The target was a MIP18 family-like domain-containing protein from Lactobacillales. Its site consisted mostly of loops, where hydrophobic side chains lay among acidic residues and accessible backbone.

Target sequence: MTEKMAKISSSLEDQVINSLEEVIDPELGVDIVNLGLIYHVSVVDQKCTLSMTLTTMGCPVGNLLADSIRQAVIAVEGITACDIKLVWEPAWDIGRMSRYAKVALGLHE

The starting design was a two-helix minibinder of 71 residues: NSIARRRRRLLRLMRLLVRKHLRFIRQIRQQIRQSQGQQQQQMRQQLRQMRRNLRHLIRGFERDMAEIDAQ

This is the structural model for those sequences.
């Protein structure tokens, strides 16, 4: 089994999540996945729908972070479009951050 | 000291996230004033949810600071 086949075996949703780990919130210095901002990823017919919460985004139009998110999602082979949906439930709280994010922000050890 | 440092970082994070929420709330309020009908009602519902989430956020930070203060 080659490296290429191992990559193909992961779902497109998993590949999107991996790609989103490269998107850093510039004010917090932590990626949006470890911040717990991604609630759901769905890919249907090459179109990714990304459900995420608000803690670090403002209005999605003209937002540099939103542009970085769309670029990271479209960079995944097999995805041609990204639709970002802001969701309000469940409400974000600090417990949604991974331990890595909490350490990086100085909230733990 | 470590407790004071963690408390200051938690307060800084809370202030940052509250500011981001308030900025978005201001933007939505402006869009509501420029809209009508079903679109406006959808944005008003969104605004209500944003305000609920901001209150939840603040209560969560208050809880987390109380936990630090108890150490």
């Amino acid at each position: 089994m080659t490296e290429k086949m191992a990559k193909i075996s992961s779902s497109l949703e998993d590949q999107v999540i991996n790609s989103l780990e490269e998107v850093i919130d510039p004010e917090l210095g932590v990626d949006i996945v470890n911040l717990g901002l991604i609630y759901h990823v769905s890919v249907v017919d090459q179109k990714c729908t990304l459900s995420m919460t608000l803690t670090t985004m403002g209005c999605p139009v003209g937002n540099l972070l939103a542009d970085s998110i769309r670029q990271a999602v479209i960079a995944v082979e097999g995805i041609t479009a990204c639709d970002i949906k802001l969701v309000w439930e469940p409400a974000w709280d600090i417990g949604r951050m991974s331990r890595y994010a909490k350490v990086a922000l100085g909230l733990h050890e | 000291n470590s407790i004071a440092r963690r408390r200051r970082r938690l307060l800084r994070l809370m202030r940052l996230l509250v500011r981001k929420h308030l900025r978005f709330i201001r933007q939505i309020r402006q869009q509501i004033r420029q809209s009508q009908g079903q679109q406006q009602q959808q944005m008003r519902q969104q605004l209500r949810q944003m305000r609920r989430n901001l209150r939840h956020l603040i209560r969560g930070f208050e809880r987390d600071m109380a936990e630090i203060d108890a150490q």

On binder helix 1, R9 and L10 met target G106 and L107, K20 paired with target E27, and H21 and F24 lay along target residues L54 to P60. Helix 2 followed the target from W88 to I94, and binder L17 and L57, one from each helix, shared target W92. All structures and outcomes here were computed, not measured.

## Candidate 1: Q46M

With Q46M introduced in helix 2, predicted affinity rose over the starting design. Methionine lay against target W88, as glutamine had, and its nonpolar thioether probably suited the indole better than an amide. The gain came even though binder Q27 and N53 lost hydrogen bonds to the target backbone at C59 and W88. This design became the incumbent.

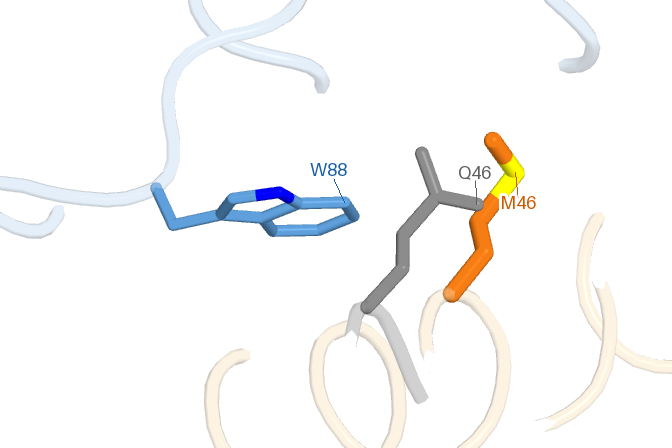
Q46M beside target W88, with the old side chain gray, the new one orange and the target residue blue. Here and below, any dashes link polar atoms that lie close in one sampled model; the text counts only contacts that most of the models share.

## Candidate 2: Q49Y

Upon Q49Y in helix 2, the complex was predicted to form about as readily as the incumbent's. Both side chains rested on target W88, so the aromatic ring found no new partner and apparently offered no advantage. Q49 stayed.

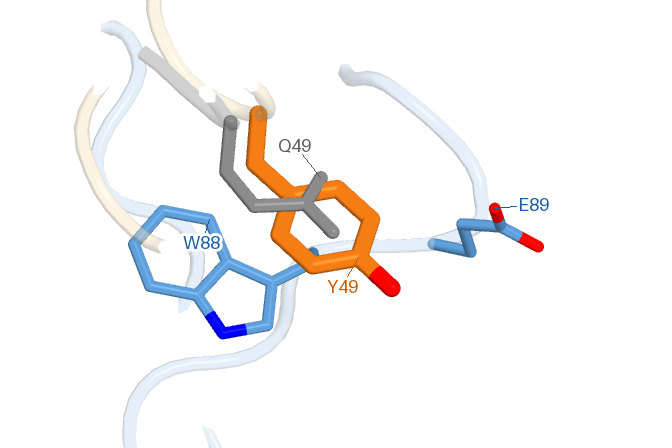
Q49Y with target W88 and E89.

## Candidate 3: H21S

Compared with the incumbent, H21S in helix 1 produced roughly equivalent modelled binding. Histidine had leaned on target T55, whereas serine hydrogen-bonded to that residue's backbone. The trade seemed about even, and it was not kept.

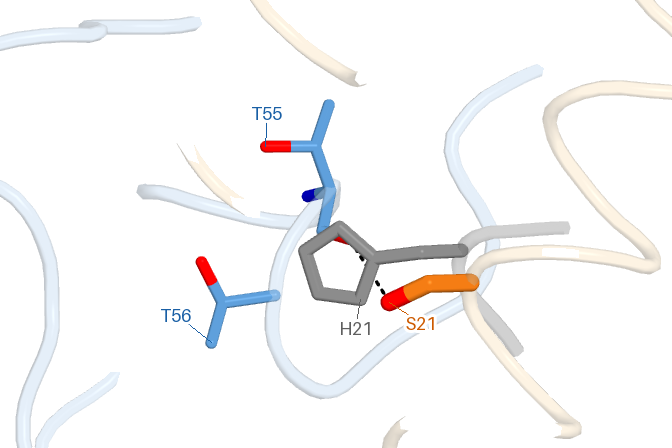
H21S with target T55 and T56.

## Candidate 4: N53V

In helix 2, N53V weakened predicted binding. Asparagine had only grazed target W88; valine packed against it, and binder L10 also reached target I94. These added contacts did not explain the decline, though losing a polar amide beside the target loop may have mattered.

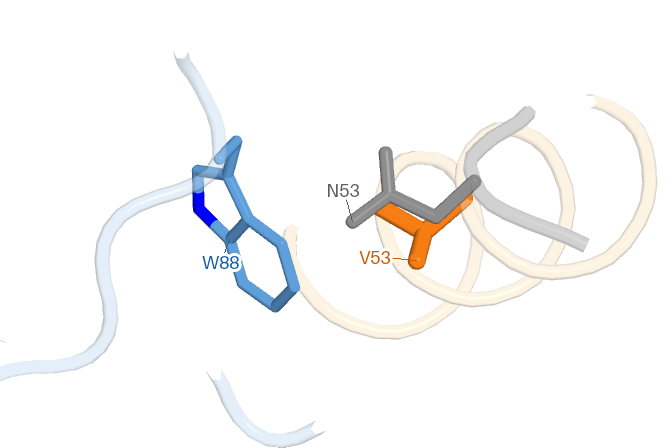
N53V beside target W88.

## Candidate 5: K20Y

K20Y in helix 1 was computed to be unfavorable. Lysine had formed salt bridges with target D25 and E27 and a hydrogen bond to the backbone of target T56. Tyrosine retained only the packing against T56, and binder H21 came off target T55. New contacts elsewhere, including binder L13 on target L28, apparently could not replace a positive charge beside two carboxylates.

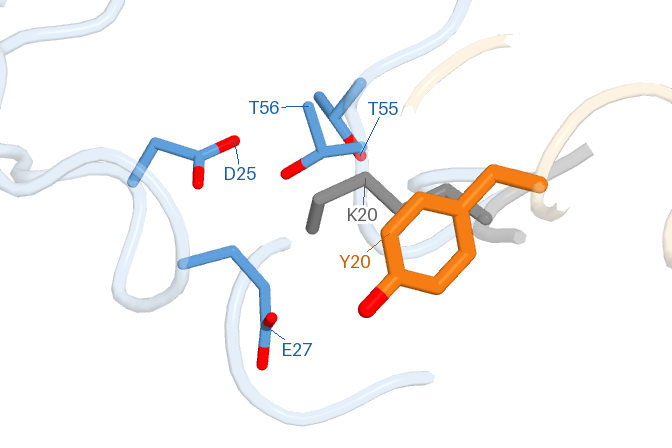
K20Y with target D25, E27, T55 and T56.

## Candidate 6: L10W

For L10W in helix 1, the direction of predicted binding was downward. Tryptophan kept leucine's contact with target L107 and added target I94, while binder H56 gained a hydrogen bond to target D93. The contacts left the result unexplained; perhaps the bulky indole was awkward to accommodate.

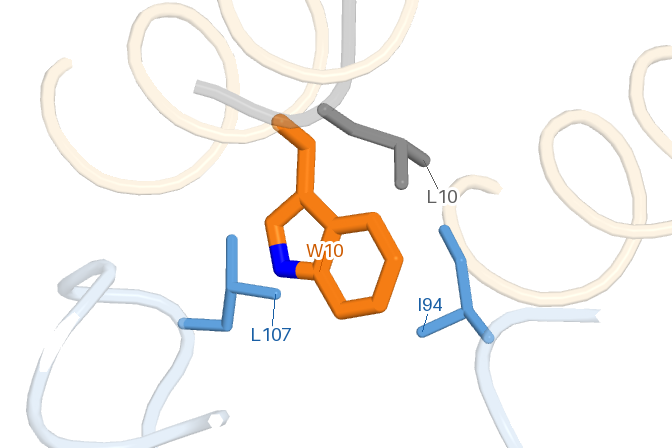
L10W with target I94 and L107.

## Candidate 7: N53G

With N53G introduced, predicted affinity fell. Asparagine's glancing contact with target W88 gave way to an equally faint one with target A91, and binder F24 picked up target W88. Like valine, glycine lacks the amide and is a poor helix former, either of which could have contributed.

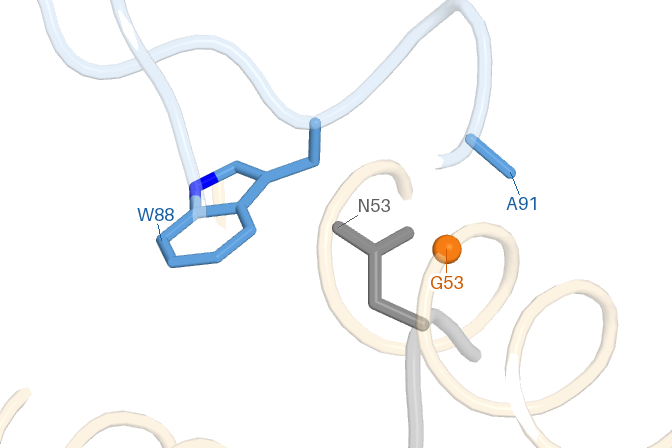
N53G with target W88 and A91.

## Candidate 8: L17H

Upon L17H in helix 1, the complex was predicted to form far less readily. Leucine had nestled against target T55 and W92. With histidine the binder could not be placed reliably, so there were no new contacts to interpret. A polar ring was probably a poor substitute for an aliphatic side chain at the heart of the interface.

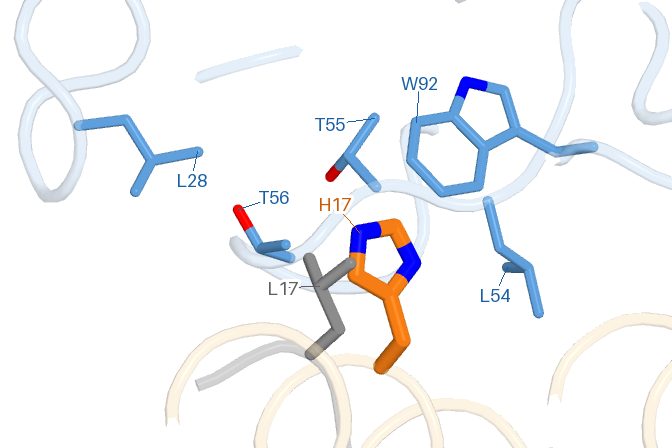
L17H with target L28, L54, T55, T56 and W92.

## Candidate 9: L13F

Set against the incumbent, L13F in helix 1 gave about the same modelled binding. Leucine had touched target I94, and phenylalanine also reached target W92, M97, L105 and L107. However, binder L10 lost its contact with target L107, so the ring may partly have taken over a neighbor's role. The incumbent still carried Q46M alone.

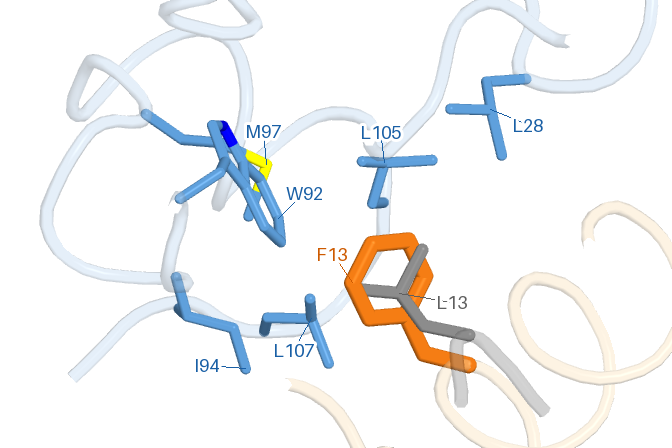
L13F with target L28, W92, I94, M97, L105 and L107.

## Candidate 10: D64E

Toward the end of helix 2, D64E strengthened predicted binding. Aspartate had scarcely reached target I94; glutamate packed against it and formed a salt bridge with target K102. The extra methylene presumably brought the same charge within range of a partner.

Elsewhere, binder S2 gained a hydrogen bond to target E109, and binder R6 settled on target L107 and H108. Some contacts lapsed, including the salt bridge from binder K20 to target D25. The incumbent became Q46M/D64E.

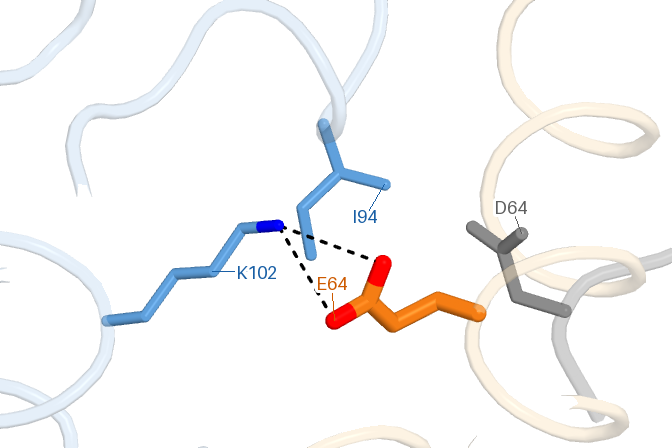
D64E with target I94 and K102.

## Candidate 11: N53A

N53A was predicted to be unfavorable. In this incumbent, asparagine hydrogen-bonded to the backbone of target W88 and lay against target A91, whereas alanine merely brushed both. Among other shifts, binder H56 lost a hydrogen bond to target D93 and binder R52 gained a salt bridge with target E89. Since alanine favors helices, the missing amide seemed the likelier common cause for all three substitutions, although its hydrogen bond was not present in every model.

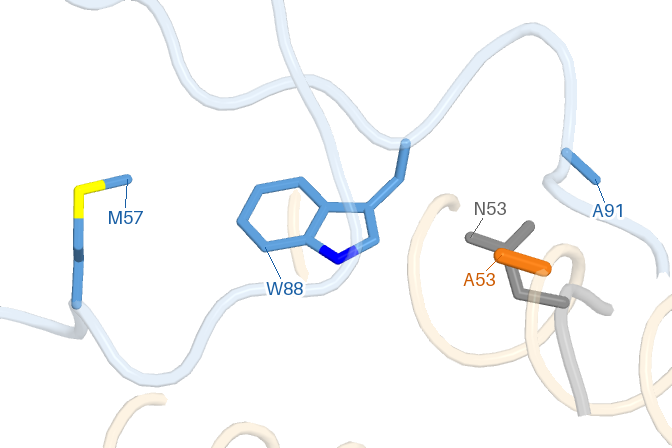
N53A with target M57, W88 and A91.

## Candidate 12: F24H

F24H in helix 1 moved predicted binding upward. Phenylalanine had covered target M57 and G58; histidine sat on target G58 and C59. Binder M46 shifted from target W88 to M57, and binder K20 and H21 gained contacts with target C59 and T56, respectively. Binder M50 and N53 also let go of target W88.

The smaller, more polar ring may have suited the backbone around the glycine while freeing target M57 for helix 2. The incumbent became F24H/Q46M/D64E.

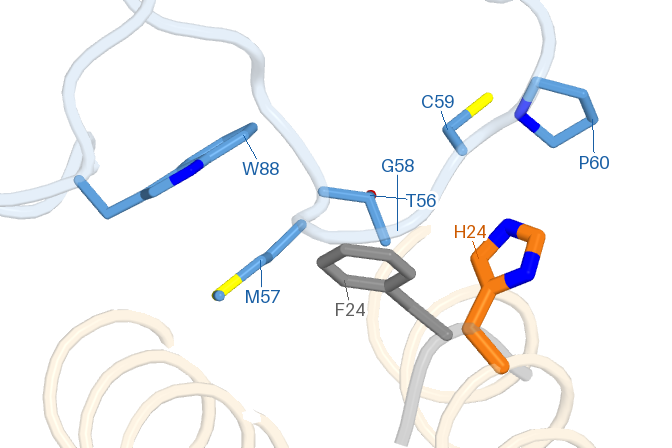
F24H with target T56, M57, G58, C59, P60 and W88.

## Candidate 13: R6M

With R6M introduced early in helix 1, predicted affinity held steady. Methionine lay against target L107 and H108 just as arginine had, suggesting that this contact relied on a long side chain more than on charge. R6 was retained.

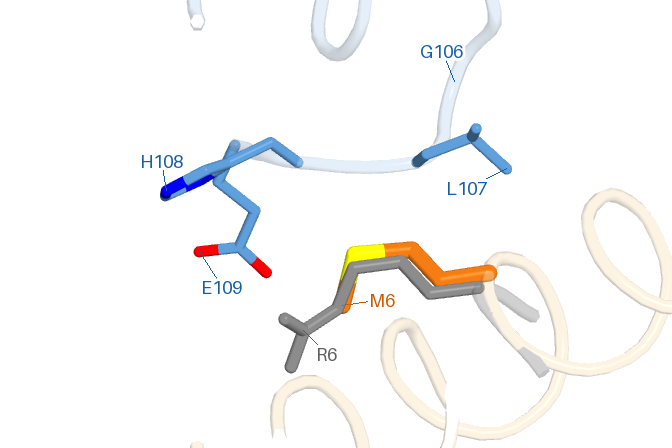
R6M with target G106, L107, H108 and E109.

## Candidate 14: R12A

Upon R12A in helix 1, the modelled complex formed about as readily. Neither residue made lasting contact with the target, which probably explained why the charge was dispensable. The incumbent stood.

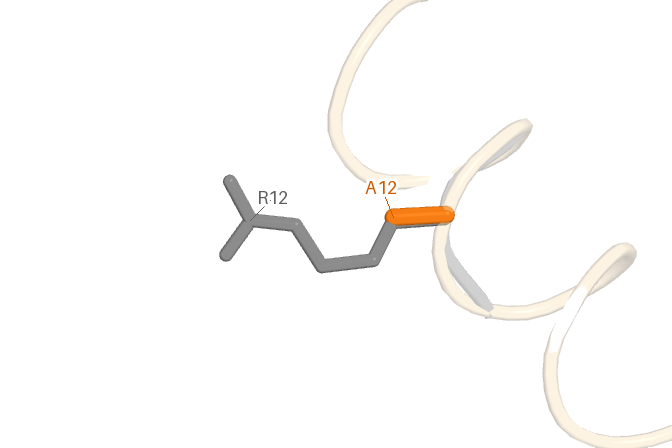
R12A, with no target residue near enough to draw.

## Candidate 15: R51K

Relative to the incumbent, R51K in helix 2 produced comparable predicted binding. The substitution preserved the positive charge, and neither side chain engaged the target consistently. It was not carried forward.

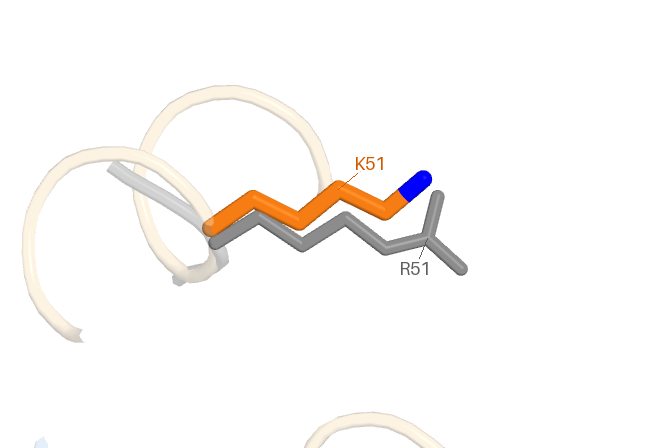
R51K, with no target residue close enough to show.

## Candidate 16: G60R

In helix 2, G60R weakened modelled binding. Glycine had just skimmed target D93 and I94. Arginine pressed against both but brought its positive charge near target K102. Binder R63 lost its salt bridge to target D93, and binder E64 its packing against target K102. Repulsion and crowding probably outweighed the added contact.

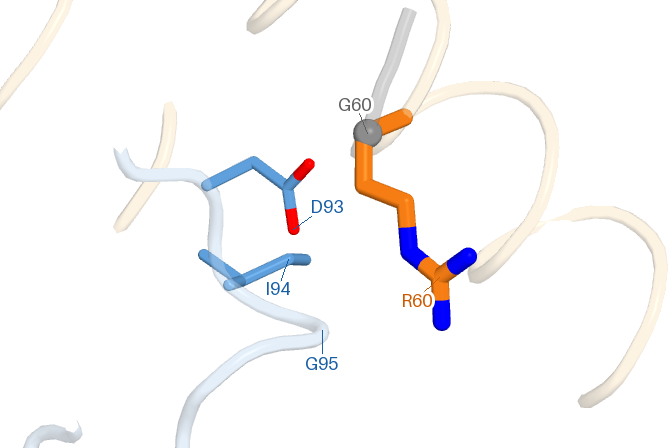
G60R with target D93, I94 and G95.

## Candidate 17: H21S

H21S, now made in F24H/Q46M/D64E, had no clear predicted effect. Serine kept histidine's contact with target T56 but lost its hydrogen bond to the backbone of target T55. In possible compensation, binder L17 gained contacts with both threonines and binder N53 regained its hydrogen bond to the backbone of target W88. H21 stayed.

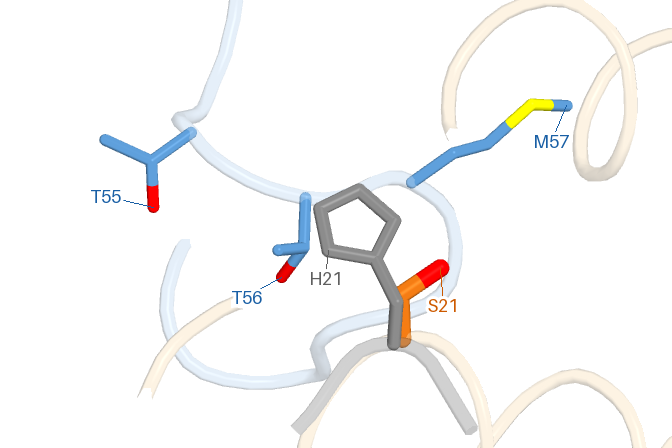
H21S with target T55, T56 and M57.

## Candidate 18: Q45R

Q45R in helix 2 moved predicted binding in neither direction. Neither glutamine nor arginine held a steady contact with the target, so the added charge apparently found no partner there. The incumbent was unchanged.

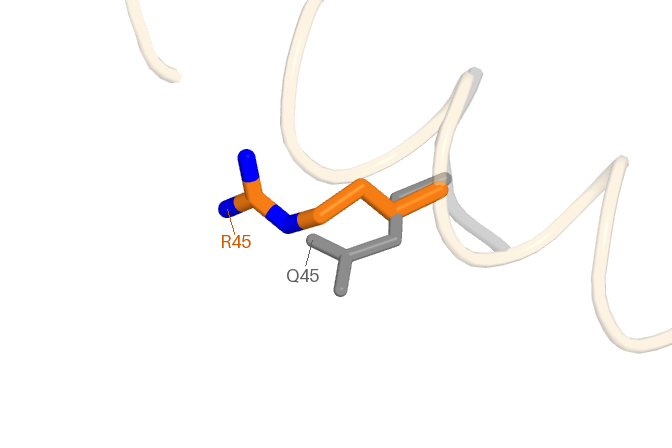
Q45R, with no target residue within drawing range.

## The resulting design

The best design overall was F24H/Q46M/D64E, predicted to be far better than the start, with a confidently modelled interface: NSIARRRRRLLRLMRLLVRKHLRHIRQIRQQIRQSQGQQQQQMRQMLRQMRRNLRHLIRGFEREMAEIDAQ

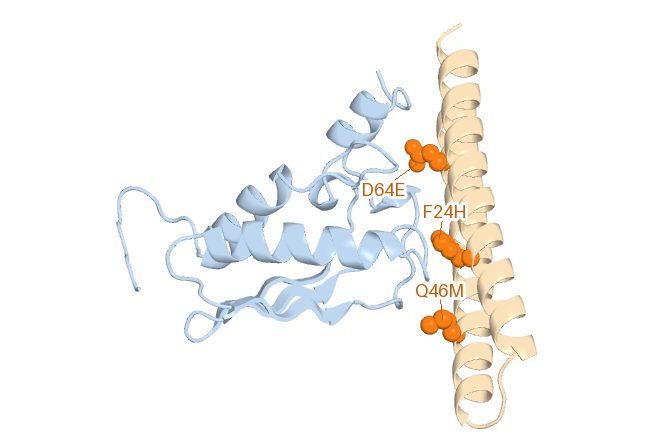
The whole final complex, with the target pale blue, the binder pale orange and the side chains of F24H/Q46M/D64E as orange spheres.

The predictions favored a hydrophobic center, with binder L17 and L57 on target W92, binder F61 on target I94, binder L10 on target L107, and binder M46 and M50 on target M57. Around it they favored well-placed polar side chains: lysine at binder position 20 near target E27, histidine at 24 against target G58 and C59, asparagine at 53 beside target A91, and glutamate at 64, long enough to reach target K102. Salt bridges from binder R5 and R63 to target E109 and D93 completed the rim, although neither position was varied.

Binder positions 6, 12, 13, 21, 45, 49 and 51 tolerated the substitutions tried. The predictions argued most strongly against a polar ring at binder position 17, and also against tryptophan at 10, an aromatic in place of the charge at 20, removal of the amide at 53, and arginine at 60. Extra contacts alone were a poor guide to predicted binding, which seemed to depend more on matching each side chain's reach, polarity and charge to its patch of the target.